# Shaping a minibinder against a phosphohistidine phosphatase

Let's begin with a tryptophan. Its broad aromatic ring sits in a loop of our target, a phosphohistidine phosphatase from Hyphomicrobiales, and shares the site with prolines, histidines and several charged residues. Facing it is a minibinder of 65 residues.

The target sequence: MGVKLKTVYLLRHAKSDWADPYQIDKDRVLADRGVNDAALLGSYVKRNNINPNIIYCSTAQRCKQTLSLMNLCSDKGKKDIIYDDDLYGCHASFLLNILFHQDKRIDSILLVNHEPTLSDLVSLLVPRNKILRTDYQKYNTCGFSILKYKANDWSNINQESLASFEFVIPKNL

The starting binder: GKPDLNAFTLEELDRFLNALPSDMPPYMREWAIRQARRIKVEGRAAGKSEQEIKEEMVELIQDAG

Backbone model:
């Protein structure tokens, strides 16, 4: 019996609108550039047949909008999407806990979140030499990461079990 | 109209960063403040103009979270 792949997708919300810098942060929506970037990323996701088994999304409006524009459910909204207030402003350890305790029958997870949380998570999950082989320097808005692990159980993902790391930003599409 | 961050002085941007929306999570707020300090220190060490530093700080704020 060969080892399986567990796939972690990381998505930072697209560019948000700062026309009113004093508005409630959680309600801040996407800027026009962010809408366009999210749509471009959605086309990439569809073209590459990316279909996460389960999605965890911060309840910030900019995260919800980004996810909606990605069109990940493709056509049949049967996707397991968990919106969780605790994802808004969480530390990377909170996301790591979600990954480590995930049902072993789940093969792929998408986490939709914020900075600096996603940068911190990448540093925990991806060895430096794999990062240096990519254009990753910071977690851009609408940045999309694909992390594939050789593991049969989510509790076994770590830097040593990482098979591949890819970082995609809309401007390169 | 509404305030334009590009019209702020550096001092006004610093005060804005210390008064970011109260609902902004502390983890995000603290990160933004640290990045703003880094931009100023590194920009001045690199000989950047005050206008260049200000423009980078506005971009940082608009990229917060």
């Amino acid at each position: 019996m060969g080892v399986k792949l567990k796939t972690v997708y990381l998505l930072r919300h697209a560019k948000s609108d700062w026309a009113d810098p004093y508005q409630i942060d959680k309600d801040r929506v996407l800027a026009d550039r962010g809408v366009n970037d999210a749509a471009l990323l959605g086309s990439y996701v569809k073209r590459n047949n990316i279909n996460p088994n389960i999605i965890y999304c911060s309840t910030a409006q900019r995260c919800k909008q980004t996810l909606s524009l990605m069109n990940l459910c493709s056509d049949k909204g049967k996707k397991d999407i968990i919106y969780d207030d605790d994802l808004y402003g969480c530390h990377a350890s909170f996301l790591l806990n979600i990954l480590f305790h995930q049902d072993k029958r789940i093969d792929s997870i998408l986490l939709v979140n914020h900075e600096p949380t996603l940068s911190d998570l990448v540093s925990l999950l991806v060895p430096r030499n794999k990062i240096l082989r990519t254009d990753y320097q910071k977690y851009n808005t609408c940045g999309f990461s694909i992390l594939k692990y050789k593991a049969n159980d989510w509790s076994n993902i770590n830097q040593e079990s990482l098979a591949s790391f890819e970082f995609v930003i809309p401007k390169n599409l | 109209g509404k305030p334009d961050l590009n019209a702020f002085t550096l001092e006004e941007l610093d005060r804005f960063l210390n008064a970011l929306p109260s609902d902004m999570p502390p983890y995000m707020r603290e990160w933004a403040i640290r990045q703003a300090r880094r931009i100023k220190v590194e920009g001045r060490a690199a000989g950047k103009s005050e206008q260049e530093i200000k423009e980078e700080m506005v971009e940082l704020i608009q990229d917060a979270g």

Every structure here is predicted, and every outcome comes from comparing computed interfaces, not from measurement. Each step makes replacements in the best binder so far, which I call the baseline.

## Step 1: D23T

Binder D23 sits in a loop, resting against target I24 and D25 and hydrogen bonding to the backbone of target D25 and K26. With threonine here, the modelled interface improves, and D23T joins the baseline.

Threonine keeps the I24 contact and the bond to the D25 backbone. The likely benefit is that a negative charge no longer sits beside the target's own aspartate.

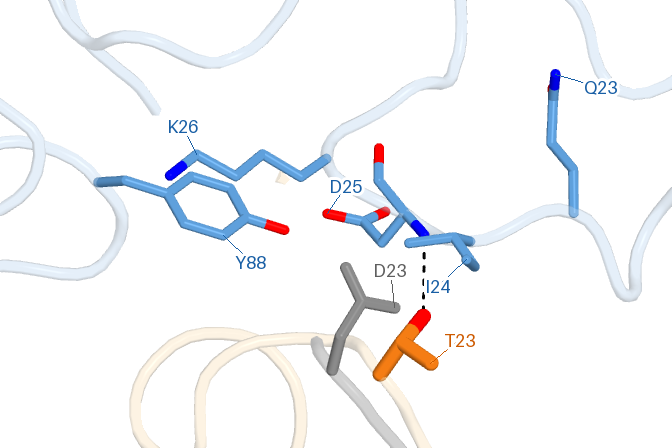
D23T beside target I24, D25 and K26, with the old side chain gray, the new one orange and target residues blue. The close-ups each come from a single predicted structure, whose polar contacts are dashed; only those that persist from model to model count as bonds in the text.

## Step 2: I61R

Now to the binder's third helix, where I61 leans on our tryptophan, target W18. The modelled interface deteriorates sharply with arginine, so we keep isoleucine.

Arginine only grazes the ring, and elsewhere binder L5 and Y27 lose contact with target P21 and T117, respectively. A long, charged side chain is probably a poor substitute for compact hydrophobic packing.

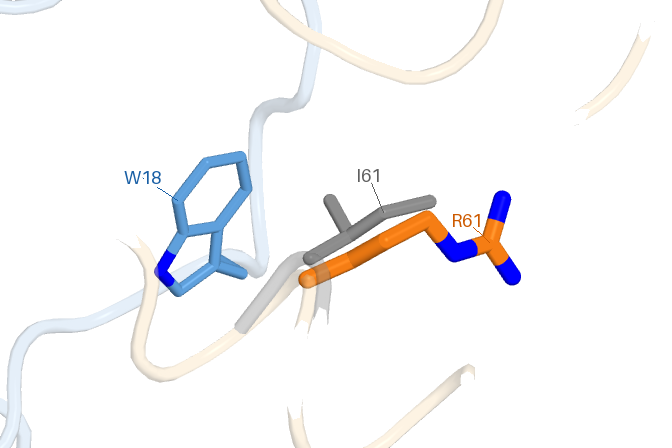
I61R with target W18.

## Step 3: M24L/G65A

Binder loop residue M24 touches target D25. G65, the binder's last residue, makes backbone hydrogen bonds to target R12, H13 and E115. Replace both, and the modelled interface deteriorates; the baseline stands.

Leucine still touches D25. Alanine keeps the H13 bond and reaches target R62 and W18, but gives up R12 and E115. Its methyl group may displace the chain end, though we cannot separate the two replacements.

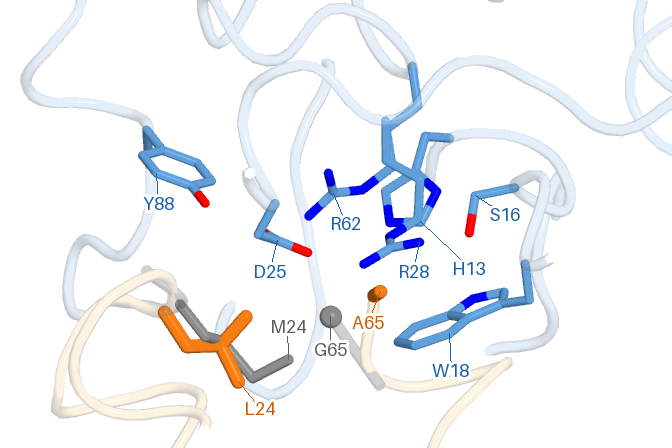
M24L/G65A with target H13, W18, D25 and R62.

## Step 4: Q62E/A64P

In the third helix, binder Q62 lies against target W18 and also hydrogen bonds to it through its backbone, while A64 in the tail just brushes target R12. The modelled interface is essentially unchanged, and neither replacement is kept.

Glutamate preserves the W18 packing and adds a salt bridge to target K15 and a backbone bond to target R28, which proline grazes. Meanwhile binder F16 loses target P21 and Y22, so gains and losses may cancel.

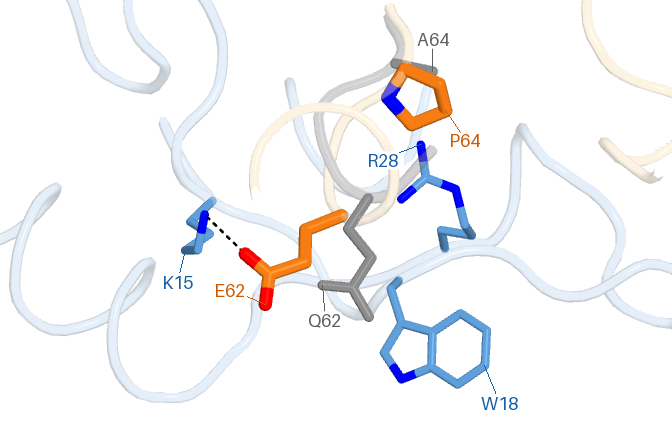
Q62E/A64P with target K15, W18 and R28.

## Step 5: F8I/D63S

Binder F8, in a loop, hardly reaches target Y22. D63, in the third helix, forms salt bridges with target R12 and K138 and a backbone bond to R12. Here the modelled interface deteriorates, and we drop the pair.

Isoleucine finds no stable contact. Serine keeps the backbone bond but loses both salt bridges. The missing charge is the likelier cause, although F8I may contribute.

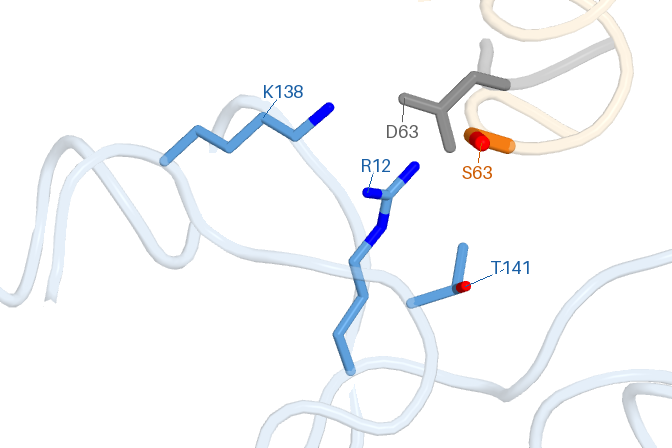
D63S with target R12, K138 and T141.

## Step 6: L5M

L5, in the binder's opening loop, rests on target P21. With methionine, the modelled interface deteriorates, so leucine stays.

Notice that methionine retains P21 and even adds target W18. The contacts do not explain this result.

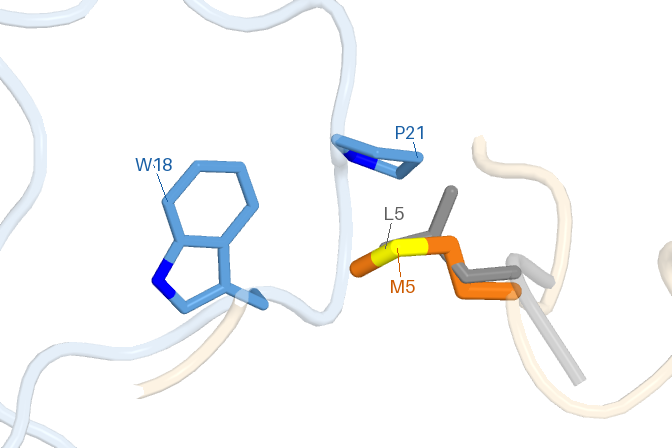
L5M with target W18 and P21.

## Step 7: G65L

We return to the binder's terminal glycine and its backbone bonds to target R12, H13 and E115. The modelled interface deteriorates, and we keep glycine.

Leucine lies against target W18 and bonds through its backbone to target R62, but the original bonds are gone. As with alanine, a side chain seems to draw the terminus away from its polar partners.

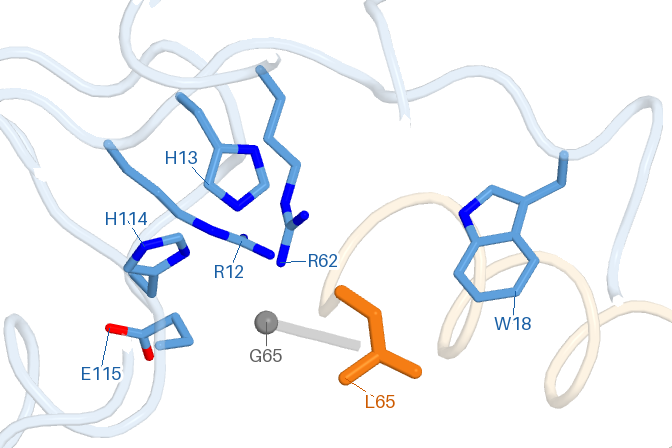
G65L among target R12, H13, W18, R62 and E115.

## Step 8: Q62G

Binder Q62, you recall, both packs against target W18 and hydrogen bonds to it. Glycine makes the modelled interface deteriorate badly, and the baseline stays.

Only glancing contacts with target K15, S16 and T141 remain at this position. Target R12 also loses its salt bridge to binder D63 and its bond to binder G65. Glutamate preserves the W18 packing; glycine removes it and probably loosens the end of the helix too.

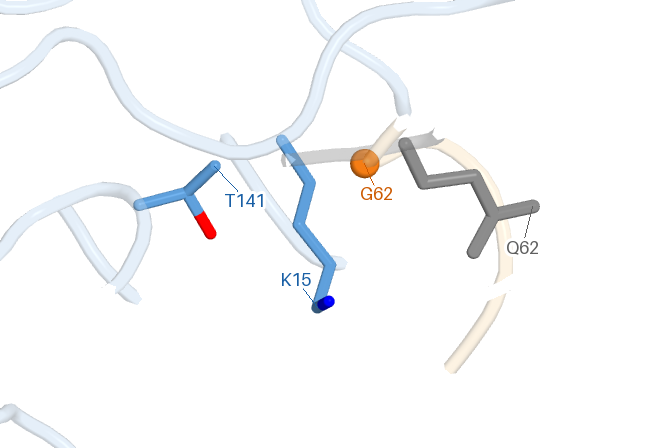
Q62G with target K15 and T141, the old binder overlaid on the new pose.

## Step 9: I61L

Next, binder I61, which leans on target W18, becomes its isomer. The modelled interface deteriorates, and leucine is set aside.

A backbone bond to W18 takes the place of the packing, and binder D63 trades target R12 and K138 for K15. Hydrophobicity alone is apparently not enough: isoleucine's shape may position the whole end of this helix.

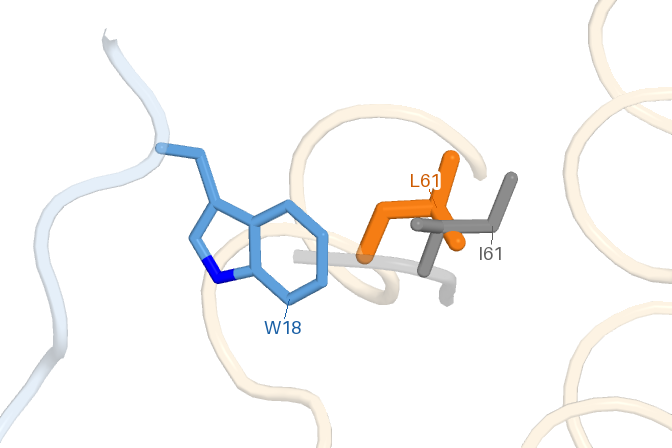
I61L with target W18.

## Step 10: K2E/I61N

Binder K2, in the opening loop, skims target A19, and I61 again starts against target W18. With these two replacements, the modelled interface deteriorates steeply. Neither goes forward.

Glutamate skims A19 much as lysine does. Asparagine touches W18 and bonds to it through its backbone, yet target R12 loses the salt bridge from binder D63 and the bond from G65. That resembles I61L and points toward position 61, without clearing K2E.

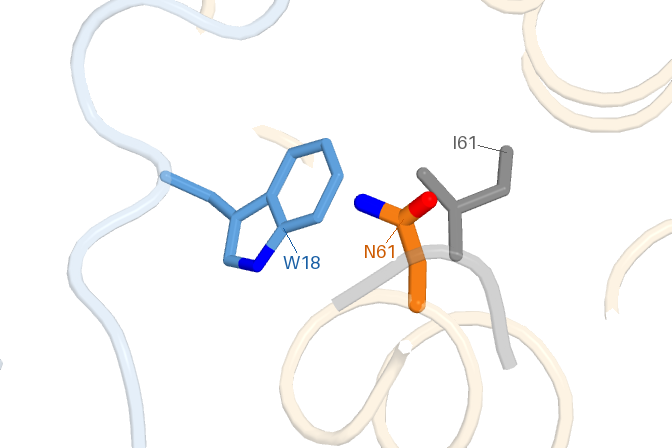
I61N with target W18.

## Step 11: F16K/M24Y

F16, in the binder's first helix, covers target P21 and Y22, while binder M24 touches target D25. The modelled interface deteriorates, leaving the baseline as it is.

Tyrosine keeps the D25 contact, but lysine leaves both rings and only grazes target W18. Binder T23 also loses its hold on target I24 and D25. Lost aromatic packing is a plausible cause, and so is a disturbed loop.

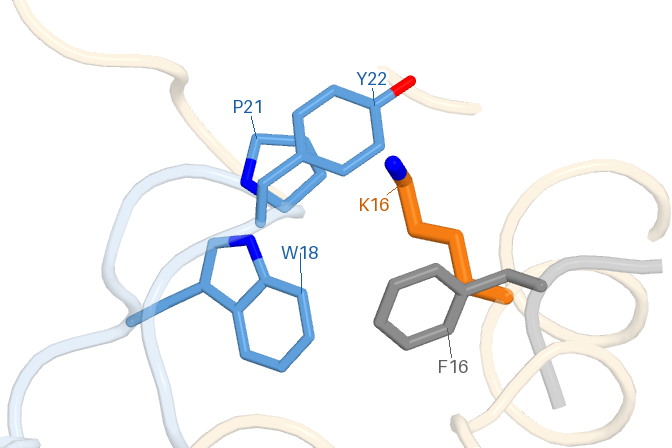
F16K with target W18, P21 and Y22.

## Step 12: P21V/W31H

The binder's own P21, in the first helix, has no lasting target contact, and W31, in the second, rests on target P116. The modelled interface improves greatly, and both replacements join D23T in the baseline.

Valine has no lasting contact either, and histidine still rests on P116. The differences lie elsewhere: binder K2 and P3 settle against target W18, while some contacts with target P21, Y22 and I24 disappear. Removing proline may relax the helix, or the smaller, more polar ring may sit better near target E115. Neither replacement can take the credit alone.

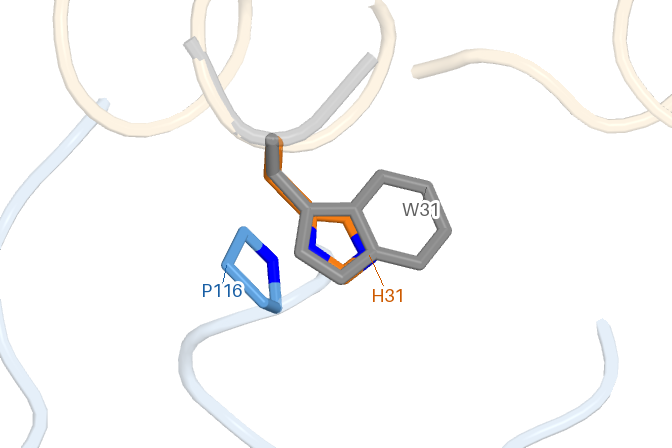
W31H with target P116.

## Step 13: A19I

On this new baseline, binder A19 in the first helix touches target P21 and Y22. Isoleucine leaves the modelled interface about level, so alanine stays.

The larger side chain meets the same partners, which suggests that a methyl group already supplies the useful packing.

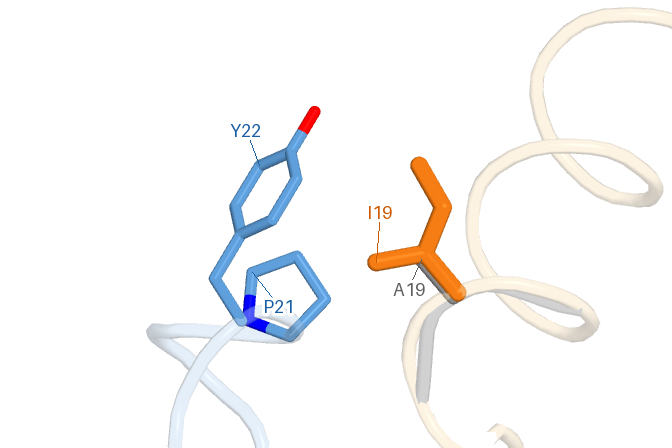
A19I with target P21 and Y22.

## Step 14: M24F

Now binder M24, against target D25, changes on its own. The modelled interface holds steady, and we retain methionine.

Phenylalanine touches D25 too, and binder T23 regains target I24. The position seems tolerant. That hints that G65A and F16K account for the earlier losses, although both the side chain and the baseline differ here.

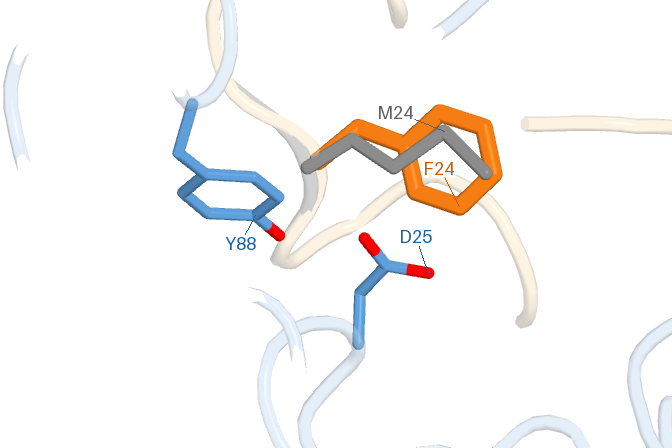
M24F with target D25 and Y88.

## Step 15: D63P

Binder D63 still bridges to target R12 and K138, with a backbone bond to R12. With proline, the modelled interface deteriorates severely, and aspartate stays.

Those interactions give way to a backbone bond to target K15. Like serine, proline removes the charge, but it also loses the R12 backbone bond and may distort the helix, which could explain the larger cost.

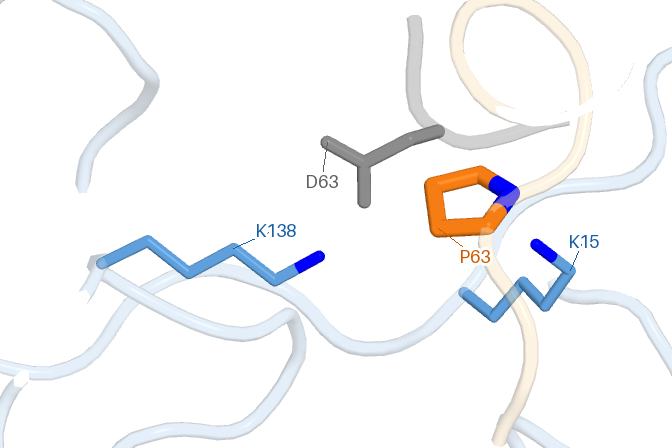
D63P with target K15 and K138, the old binder overlaid on the new pose.

## Step 16: Y27F/M28F

In the second helix, binder Y27 lies on target C90, H91 and P116 and hydrogen bonds to target D120. Its neighbor M28 meets target Y88, G89 and H114. We see little change in the modelled interface, and the baseline stands.

Both phenylalanines keep the packing; F27 loses the D120 bond, while F28 adds P116. Either the hydroxyl matters little or the extra packing makes up for it.

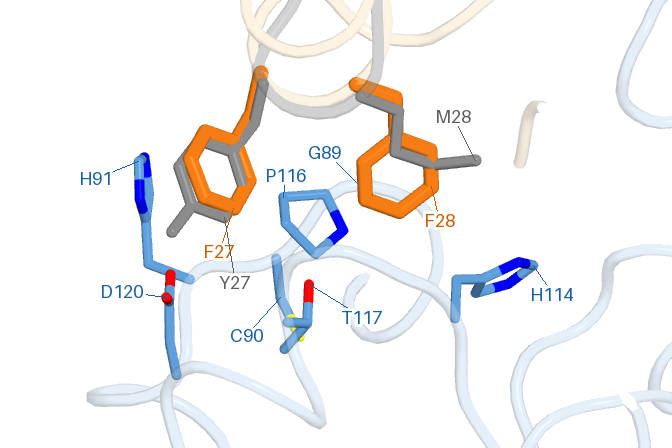
Y27F/M28F with target G89, C90, H91, H114, P116 and D120.

## Step 17: L20E

Binder L20, in the first helix, sits against target W18 and P21. The modelled interface comes out much the same, so the replacement is not adopted.

Glutamate gives up W18 but keeps P21 and adds a backbone-to-backbone hydrogen bond with it, perhaps an even trade.

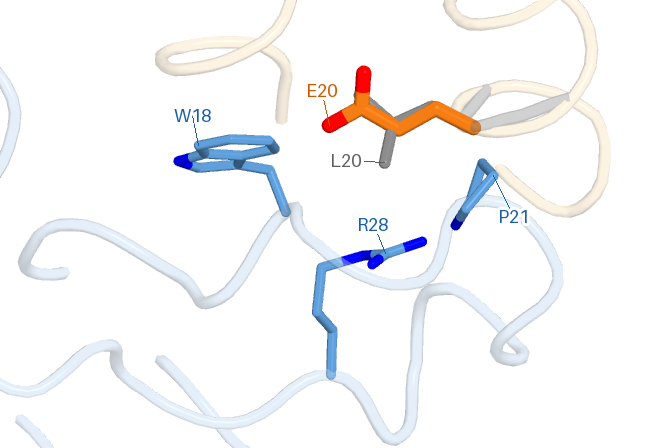
L20E with target W18, P21 and R28.

## What this target wants

Our best design is D23T/P21V/W31H, whose predicted interface is confident and far better than the starting one.

Its sequence: GKPDLNAFTLEELDRFLNALVSTMPPYMREHAIRQARRIKVEGRAAGKSEQEIKEEMVELIQDAG

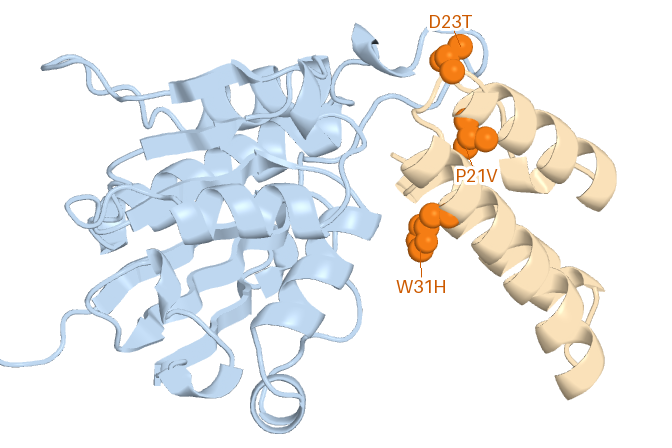
The final complex, with the target pale blue, the binder pale orange and side chains that differ from the start as orange spheres.

So what do the predictions favor? First, a closely fitted end to the binder's third helix. That means isoleucine at 61, a side chain at 62 that can lie on target W18, aspartate at 63 for target R12 and K138, and glycine at 65 beside target H13.

Second, they favor nonpolar packing around the target's loops. Binder F16, A19 and L20 cover target W18, P21 and Y22, while binder P25, Y27 and M28 cover the patch around target Y88, H114 and P116. Extra bulk at 19, 24 or 28 brings no clear predicted gain, and 20 accepts glutamate.

Third, they favor a neutral threonine at binder position 23, next to target D25, and valine at 21 together with histidine at 31.

Finally, the predictions argue against methionine at binder position 5, reshaping 61, glycine at 62, removing the charge at 63 or adding a side chain at 65. Lysine at 16 is probably one to avoid as well.